A binder to this bacteriophage protein faces a mixed chemical problem. The site is largely helical, and its aliphatic and aromatic side chains lie alongside acidic, basic and amide groups. A partner has to cover the nonpolar surface without stranding polar groups away from water. The binder here is a nanobody, and its poses and binding effects all come from structure prediction rather than from experiment.

Target sequence, possibly a single domain of the protein: MLNLKAVTAGLATVAALISAPSAHADRVDDYVAAYGQDAICPVLDEYPTNAGILGIVNHLVDSEGFTSYSAGLVIAHSVILFCPKHVSVLRKFADTYNGTRSV

Starting nanobody: QVQLQESGGGLVQAGGSLRLSCAASAAISSFNLVGWYRQAPGKERAAAAAASSGGRTYAADSVKGRFTISRDNAKNTVYLQMNSLKPEDTAVYYCAALKFGPGMTLYWGQGTQVTVSS

Computed backbone of the complex, before any changes:
């Protein structure tokens, strides 16, 4: 049980292995560094569509425990940093969700 | 709507330095990621450098050690310091910003030309 080790003393040990001194509870940045280029981008290479983006969001939410908000950030950061050929798909996705829903 | 305005581009000799500025119409701390893209003639637009709201910075391998991104929250401005410039750095440089919530929004600047002569 993860929570059995969450009693204060266990947190320091886990945090020491992963934490950077620039210190964020920014799990998004850590995930992007670990998986952005090697997992997120290859999925978008095969499925460069709104449906592909939504599929990745659903995986991050359902399997990795991200919120919908932070899952979107993982995708956006990964694309901007590692697979910029998908920027236009990401921009269109963002325009579809933000711009066309404002009436 | 957020507006981004690039400035500081121009002609510079190889080996020289240039500092790009991106003024934002909203607080730069409100963006999840800010960064710089570049597009060279005949090439696709590519990320050069970026900074997350968490403070992590990123740079493309081709510019690591030469380009540094920084922020001035008081001036709502993002900077790209470009040192040891090479002719292959010649491109239009675009400021970009990501804002999440509600929805997902990407903002782009108009671009500023950087030309590095040999």
């Amino acid at each position: 049980m993860l929570n059995l080790k969450a009693v204060t003393a266990g947190l320091a040990t886990v945090a020491a292995l992963i934490s950077a001194p620039s210190a964020h509870a920014d799990r998004v940045d850590d995930y992007v560094a670990a998986y952005g280029q090697d997992a997120i981008c290859p999925v978008l290479d095969e499925y460069p569509t709104n449906a592909g983006i939504l599929g990745i969001v659903n995986h991050l939410v359902d399997s990795e425990g991200f919120t919908s908000y932070s899952a979107g950030l993982v995708i956006a950061h990964s694309v901007i940093l590692f697979c910029p050929k998908h920027v236009s798909v990401l921009r269109k996705f963002a325009d579809t969700y933000n711009g066309t829903r404002s009436v | 709507q957020v507006q981004l305005q690039e400035s500081g581009g121009g002609l510079v000799q190889a080996g020289g330095s240039l500092r790009l500025s991106c003024a934002a119409s909203a607080a730069i701390s409100s963006f999840n990621l800010v960064g710089w893209y570049r597009q060279a003639p005949g090439k696709e637009r590519a990320a050069a450098a970026a900074a997350s709201s968490g403070g992590r910075t990123y740079a493309a391998d081709s510019v690591k050690g030469r380009f540094t991104i920084s922020r001035d929250n008081a001036k709502n401005t993002v900077y790209l310091q470009m040192n040891s410039l090479k002719p292959e750095d010649t491109a239009v440089y675009y400021c970009a910003a990501l804002k999440f919530g509600p929805g997902m929004t990407l903002y782009w600047g108009q671009g500023t030309q950087v030309t590095v002569s040999s």

Numbering runs sequentially along each chain and follows no antibody scheme. In the starting model, all three binding loops (CDR1, CDR2 and CDR3) touch the target, and the nanobody's framework residue Tyr37 rests on target Ile80 and hydrogen-bonds to its backbone. Every swap is made in the nanobody. Each candidate is built from and compared with the template, the best design so far.

The first candidate is Asn32Glu + Gly54Ala. Asn32 in CDR1 hydrogen-bonds to target Tyr69 and lies against Leu73, while Gly54 in CDR2 grazes target His24 and Asp29. The pair is disfavored by the calculation, and no reliable pose emerges. A carboxylate may be poorly suited to a place beside leucine, or the added methyl may crowd CDR2.

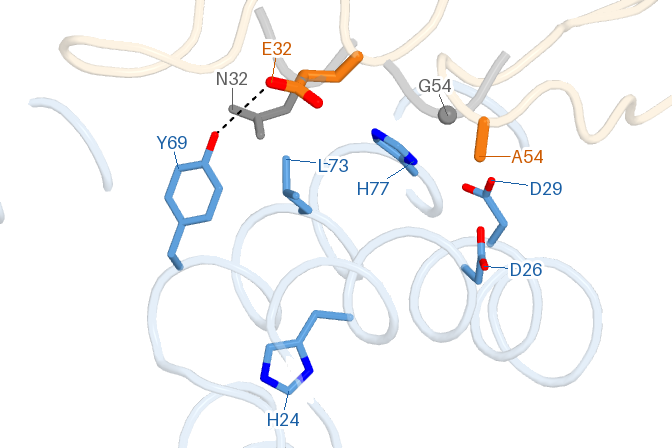
Asn32Glu + Gly54Ala near target His24, Asp29, Tyr69 and Leu73, with old side chains in gray, new ones in orange and target residues in blue. Here and below, any dashes link polar atoms that lie close in one sampled model; the text follows the consensus of the predictions, so the two can differ.

Leu33Ser + Phe100Val alters two nonpolar contacts: Leu33 in CDR1 meets target His77 and Ile80, and Phe100 in CDR3 covers target Tyr69, Gly72 and Leu73. The result is far inferior by the score, with the binder's placement uncertain. Both replacements are smaller, so lost hydrophobic burial is a plausible cause.

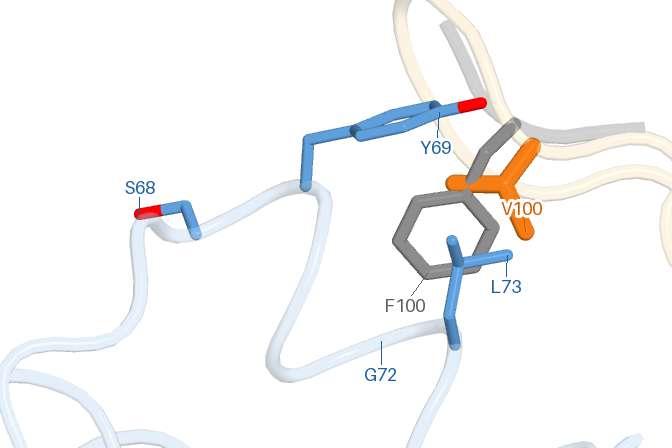
Phe100Val beside target Tyr69, Gly72 and Leu73.

Gly101Asp + Met104Ile lies within CDR3, where Gly101 brushes target Tyr69 and Met104 rests on target Leu90 and Ala94. It is computed to be unfavorable and yields no dependable model of the complex. Aspartate may restrict the loop, and the shorter, branched isoleucine may lack methionine's reach.

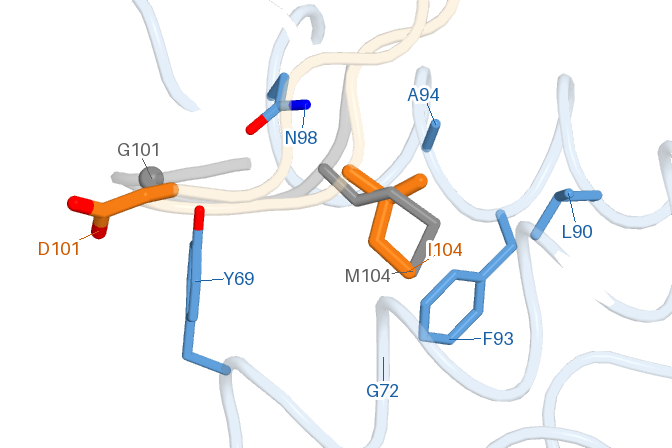
Gly101Asp + Met104Ile, overlaid on the template's pose, near target Tyr69, Leu90 and Ala94.

Met104Gln changes only the side chain facing target Leu90 and Ala94. The calculation disfavors it and leaves the pose unresolved. Glutamine is about as long as methionine but ends in a polar amide, which suggests that this patch needs nonpolar surface as well as reach.

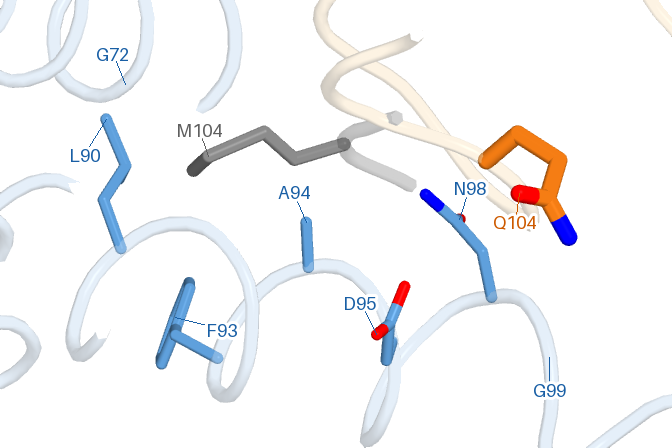
Met104Gln, overlaid on the template's pose, near target Leu90 and Ala94.

In CDR2, Gly55Phe + Tyr58Asn replaces a glycine that has no lasting target contact and a tyrosine that leans on target Leu81. This candidate is strongly disfavored by the calculation, and its contacts cannot be assigned. Removing the ring may uncover Leu81, though phenylalanine could also strain a turn that depends on glycine.

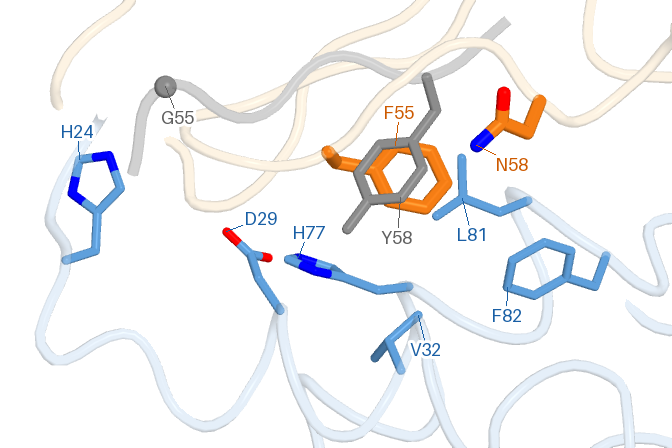
Gly55Phe + Tyr58Asn, overlaid on the template's pose, near target Asp29, Val32 and Leu81.

Arg56Leu + Leu98Glu involves two kinds of interaction. Arg56 in CDR2 lies along target Asp29 and forms a salt bridge with Asp30, while Leu98 in CDR3 touches target Ala76. The pair is inferior by the score, without a trustworthy pose. It removes a charge partner from acidic surface and brings a charge to nonpolar surface, and either could account for the loss.

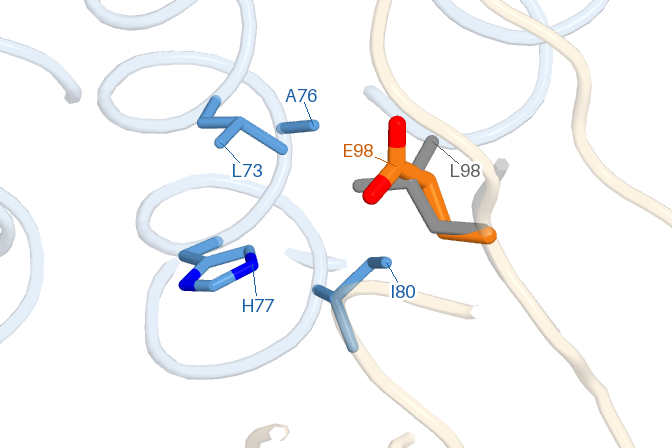
Leu98Glu, overlaid on the template's pose, near target Leu73, Ala76, His77 and Ile80.

Phe100Leu exchanges the ring over target Tyr69, Gly72 and Leu73 for an aliphatic group. The swap is computed to be unfavorable, and the binder finds no settled position. On this template, the larger surface of phenylalanine may be needed to hold CDR3 in place.

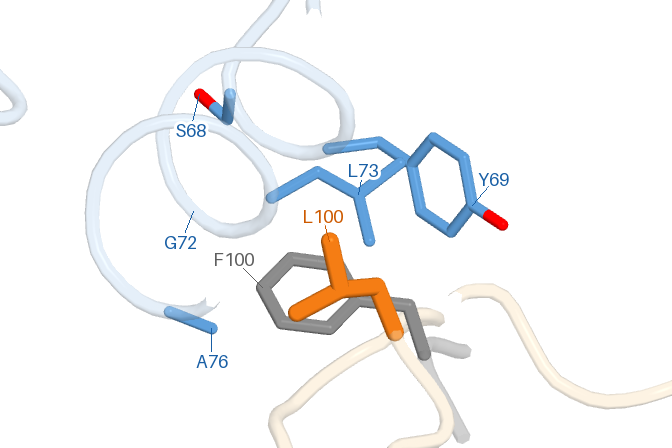
Phe100Leu, overlaid on the template's pose, beside target Tyr69, Gly72 and Leu73.

Gly103Asp adds a side chain where CDR3 only skims target Asn98. It is disfavored by the calculation, with no credible pose to inspect. So light a contact explains little, although a carboxylate here might be costly to desolvate.

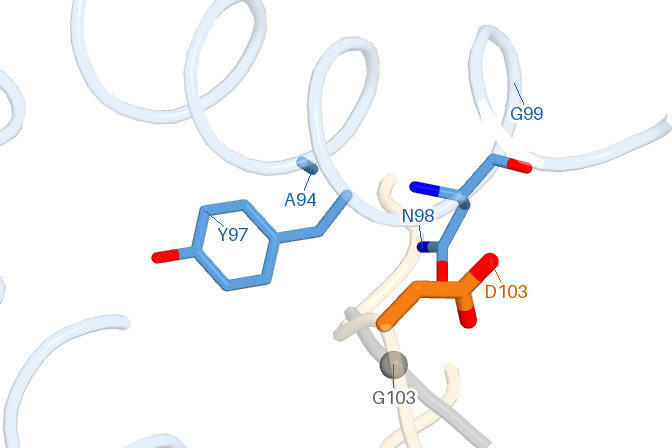
Gly103Asp, overlaid on the template's pose, near target Ala94, Tyr97 and Asn98.

Ser52Ile + Gly54Leu places two bulky groups in CDR2, where Ser52 hydrogen-bonds to target Asp29 and Gly54 passes close to target His24 and Asp29. By the score the candidate is inferior, and its docking is uncertain. Isoleucine has no hydroxyl to offer the aspartate, and either new group may crowd this polar edge.

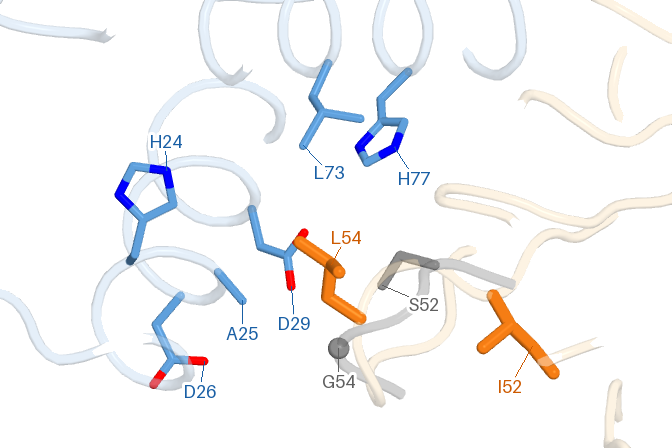
Ser52Ile + Gly54Leu near target His24, Asp26 and Asp29.

Leu33Gly + Phe100Ala shortens the side chain on target His77 and Ile80 together with the one on target Tyr69, Gly72 and Leu73. It is computed to be highly unfavorable and gives no convincing complex. As with Leu33Ser + Phe100Val, the likely cause is lost packing along this helix, but the share of each position is unknown.

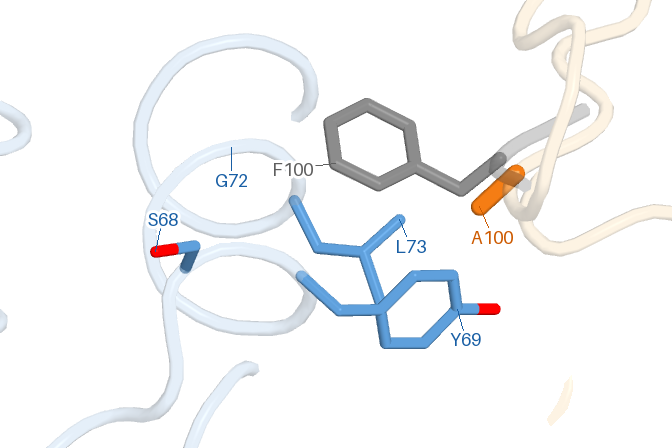
Phe100Ala, overlaid on the template's pose, beside target Tyr69, Gly72 and Leu73.

Ser52Ala + Gly101Phe removes the hydroxyl that bonds to target Asp29 and enlarges a residue in marginal contact with target Tyr69. The calculation disfavors the pair, and the pose remains in doubt. Both swaps at Ser52 sacrifice its hydrogen bond, and both at Gly101 reduce backbone freedom, but none is tested alone.

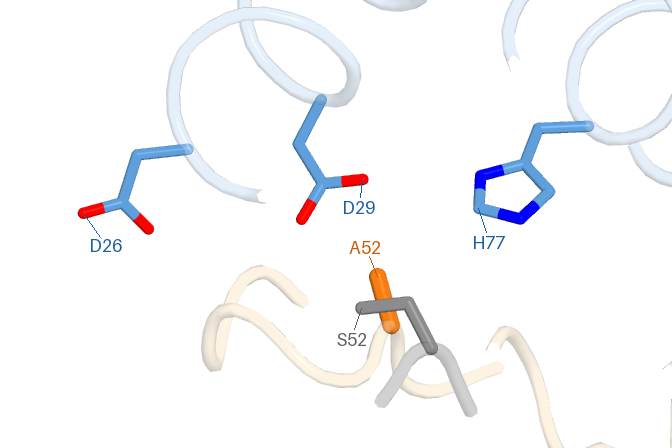
Ser52Ala near target Asp26, Asp29 and His77.

Leu98Phe + Met104Phe introduces two rings into CDR3, at the positions touching target Ala76 and target Leu90 and Ala94, respectively. The pair is favored by the calculation and becomes the template. Phe98 spans target Ala76, His77 and Ile80, while Phe104 meets target Ala76, Ile80, Val87, Leu90 and Arg91. The rings probably fill the nonpolar surface between neighboring helices more completely, though neither can be credited separately.

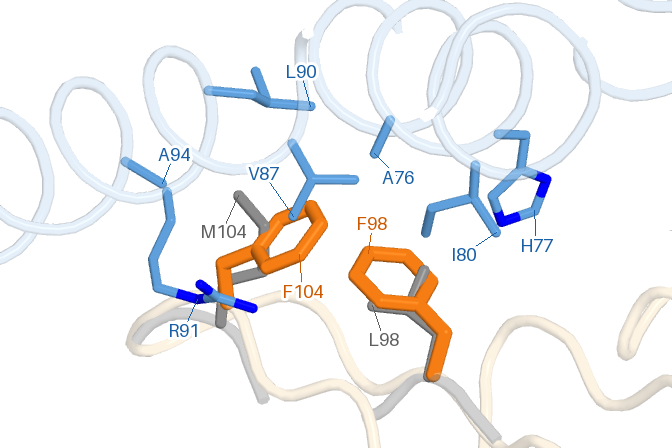
Leu98Phe + Met104Phe, with the old binder overlaid on the new pose, among target Ala76, His77, Ile80, Val87, Leu90 and Arg91.

Phe100Leu recurs on this template, where Phe100 covers target Tyr69, Gly72 and Leu73 and its backbone hydrogen-bonds to Tyr69. Here the swap is superior by the score and is carried forward. Leu100 keeps the same partners and the hydrogen bond, so the contacts do not explain the gain. Perhaps Phe98 and Phe104 now anchor the loop, allowing a smaller side chain to fit more comfortably. The same swap can evidently have opposite predicted effects in different surroundings.

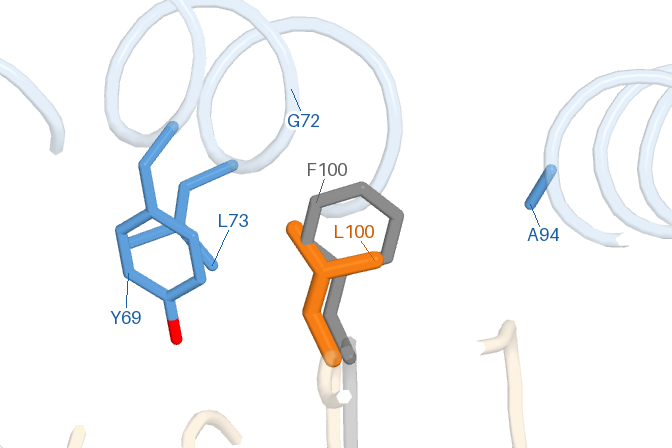
Phe100Leu beside target Tyr69, Gly72 and Leu73.

Gly103Thr + Thr105Asp flanks the nanobody's Phe104. Gly103 lightly touches target Ala94 and Asn98, and Thr105 has no persistent partner. The pair is computed to be favorable, and both swaps enter the template. Thr103 merely grazes Asn98, Asp105 makes no stable contact, and Phe104 loses its contact with target Val87. No added interaction accounts for the result, so an effect on loop shape is only a conjecture. The earlier loss with Gly103Asp does not, however, amount to a requirement for glycine.

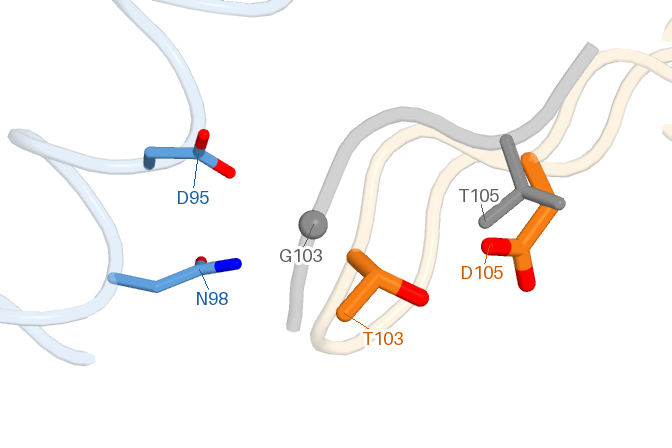
Gly103Thr + Thr105Asp near target Asp95 and Asn98.

Ile28Val + Ser53Arg changes one residue in CDR1 and one in CDR2, neither in steady contact with the target. The calculation is essentially indifferent, and the template stands. Both new side chains also stay clear of the target, which probably explains why even an added charge makes little difference.

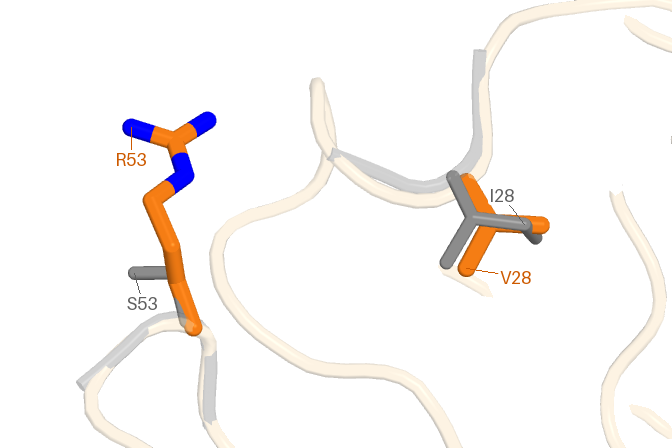
Ile28Val + Ser53Arg, with no target residue close enough to draw.

Asn32Tyr + Gly55Gln acts on Asn32, which in this template rests on target Leu73 without its earlier hydrogen bond, and on Gly55, which has no regular partner. The candidate is far inferior by the score and cannot be placed with confidence. Tyrosine may be too large for the space beside Leu73. Alternatively, CDR2 may need its glycine, since both candidates that replace Gly55 show large predicted losses.

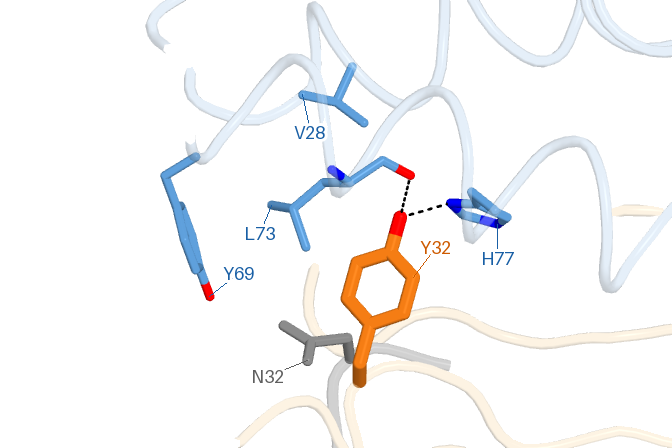
Asn32Tyr near target Tyr69, Leu73 and His77.

Ser53Arg + Lys99Gln adds a positive charge to CDR2 and removes one from CDR3, at positions that do not engage the target. The computed effect is about neutral, so neither swap is kept. Arg53 and Gln99 likewise find no partner and presumably face solvent.

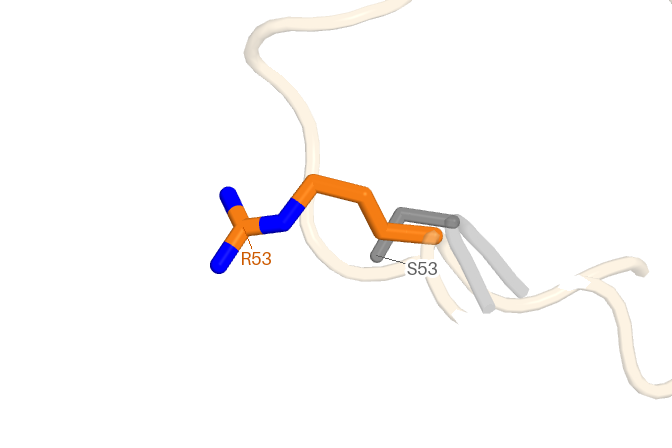
Ser53Arg, with no target residue within drawing range.

Ser53Arg + Thr57Val alters two CDR2 residues that lack sustained target contacts. By the score it is roughly level with the template, which is retained. Neither replacement gains a contact, suggesting that the arginine does not engage the target's aspartates despite their complementary charge.

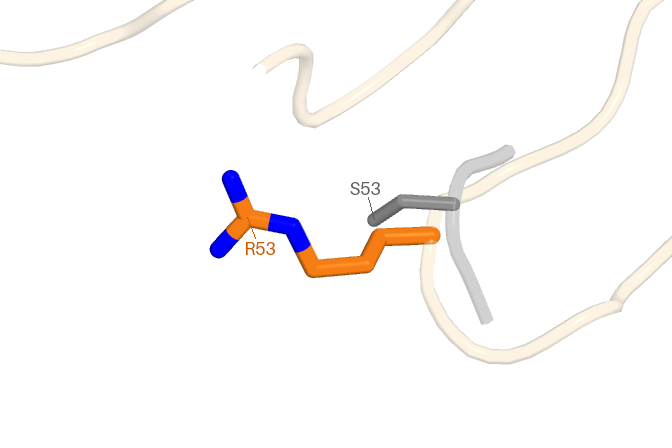
Ser53Arg, shown without target residues because none lies nearby.

Thr57Val alone substitutes a methyl for a hydroxyl at a position with no stable target contact. The calculation neither favors nor disfavors it, and the template is unchanged. Val57 remains out of contact, while the nanobody's Leu106 picks up target Ile80 and Phe104 loses it. That exchange may reflect small variations in the modeled CDR3 more than any direct effect of valine.

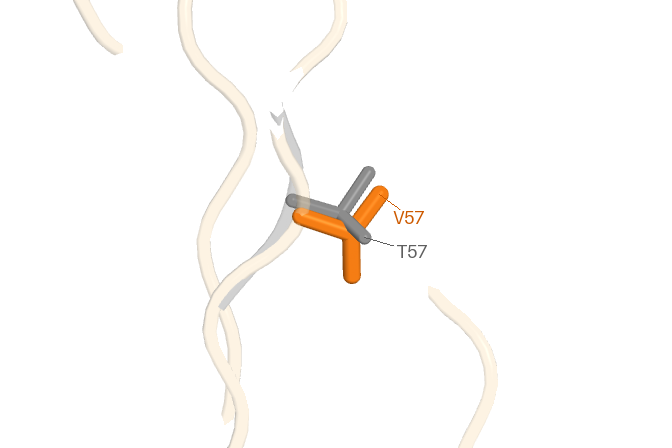
Thr57Val, with no target residue near enough to be shown.

The best design overall carries Leu98Phe + Phe100Leu + Gly103Thr + Met104Phe + Thr105Asp, all in CDR3. It is far superior to the starting nanobody by the score, although its predicted interface is only moderately confident.

Final nanobody: QVQLQESGGGLVQAGGSLRLSCAASAAISSFNLVGWYRQAPGKERAAAAAASSGGRTYAADSVKGRFTISRDNAKNTVYLQMNSLKPEDTAVYYCAAFKLGPTFDLYWGQGTQVTVSS

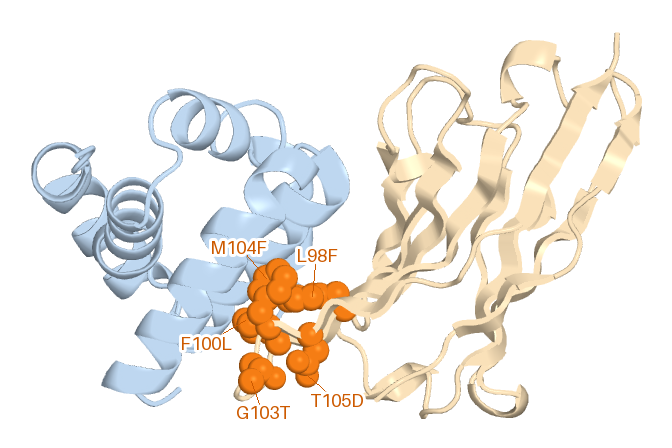
The final complex, with the target in pale blue, the binder in pale orange and the side chains that differ from the start as orange spheres.

The predictions favor broad nonpolar coverage of this target's helices. Aromatic rings at binder positions 98 and 104 work as a pair, with Phe98 on target Ala76, His77 and Ile80, and Phe104 on target Ile80, Leu90 and Arg91. Position 100 suits a sizable hydrophobic group over target Tyr69, Gly72 and Leu73, with leucine preferred once those rings are present and phenylalanine before. The binder's Leu33, Tyr37, Ala47 and Tyr58 cover target Ile80 and Leu81 between them, and its Leu106 reaches target Val87.

Polar contacts border this core in the final model. The binder's Ser52 offers a hydroxyl to target Asp29, and its Arg56 offers a positive charge to target Asp30. Binder Tyr58 hydrogen-bonds to the backbone of target Asp29, and the backbones of binder Leu100 and Pro102 bond to target Tyr69 and Asn98, respectively.

The predictions argue against shrinking binder positions 33 and 100 together, and against glutamine at 104 or aspartate at 103 in the starting loop. More tentatively, because the evidence comes from paired swaps, they favor keeping Asn32, Ser52, Arg56, Tyr58 and the glycines at 54, 55 and 101, and keeping charge away from position 98. Binder positions 28, 53, 57 and 99 tolerate the swaps tried but offer no predicted gain.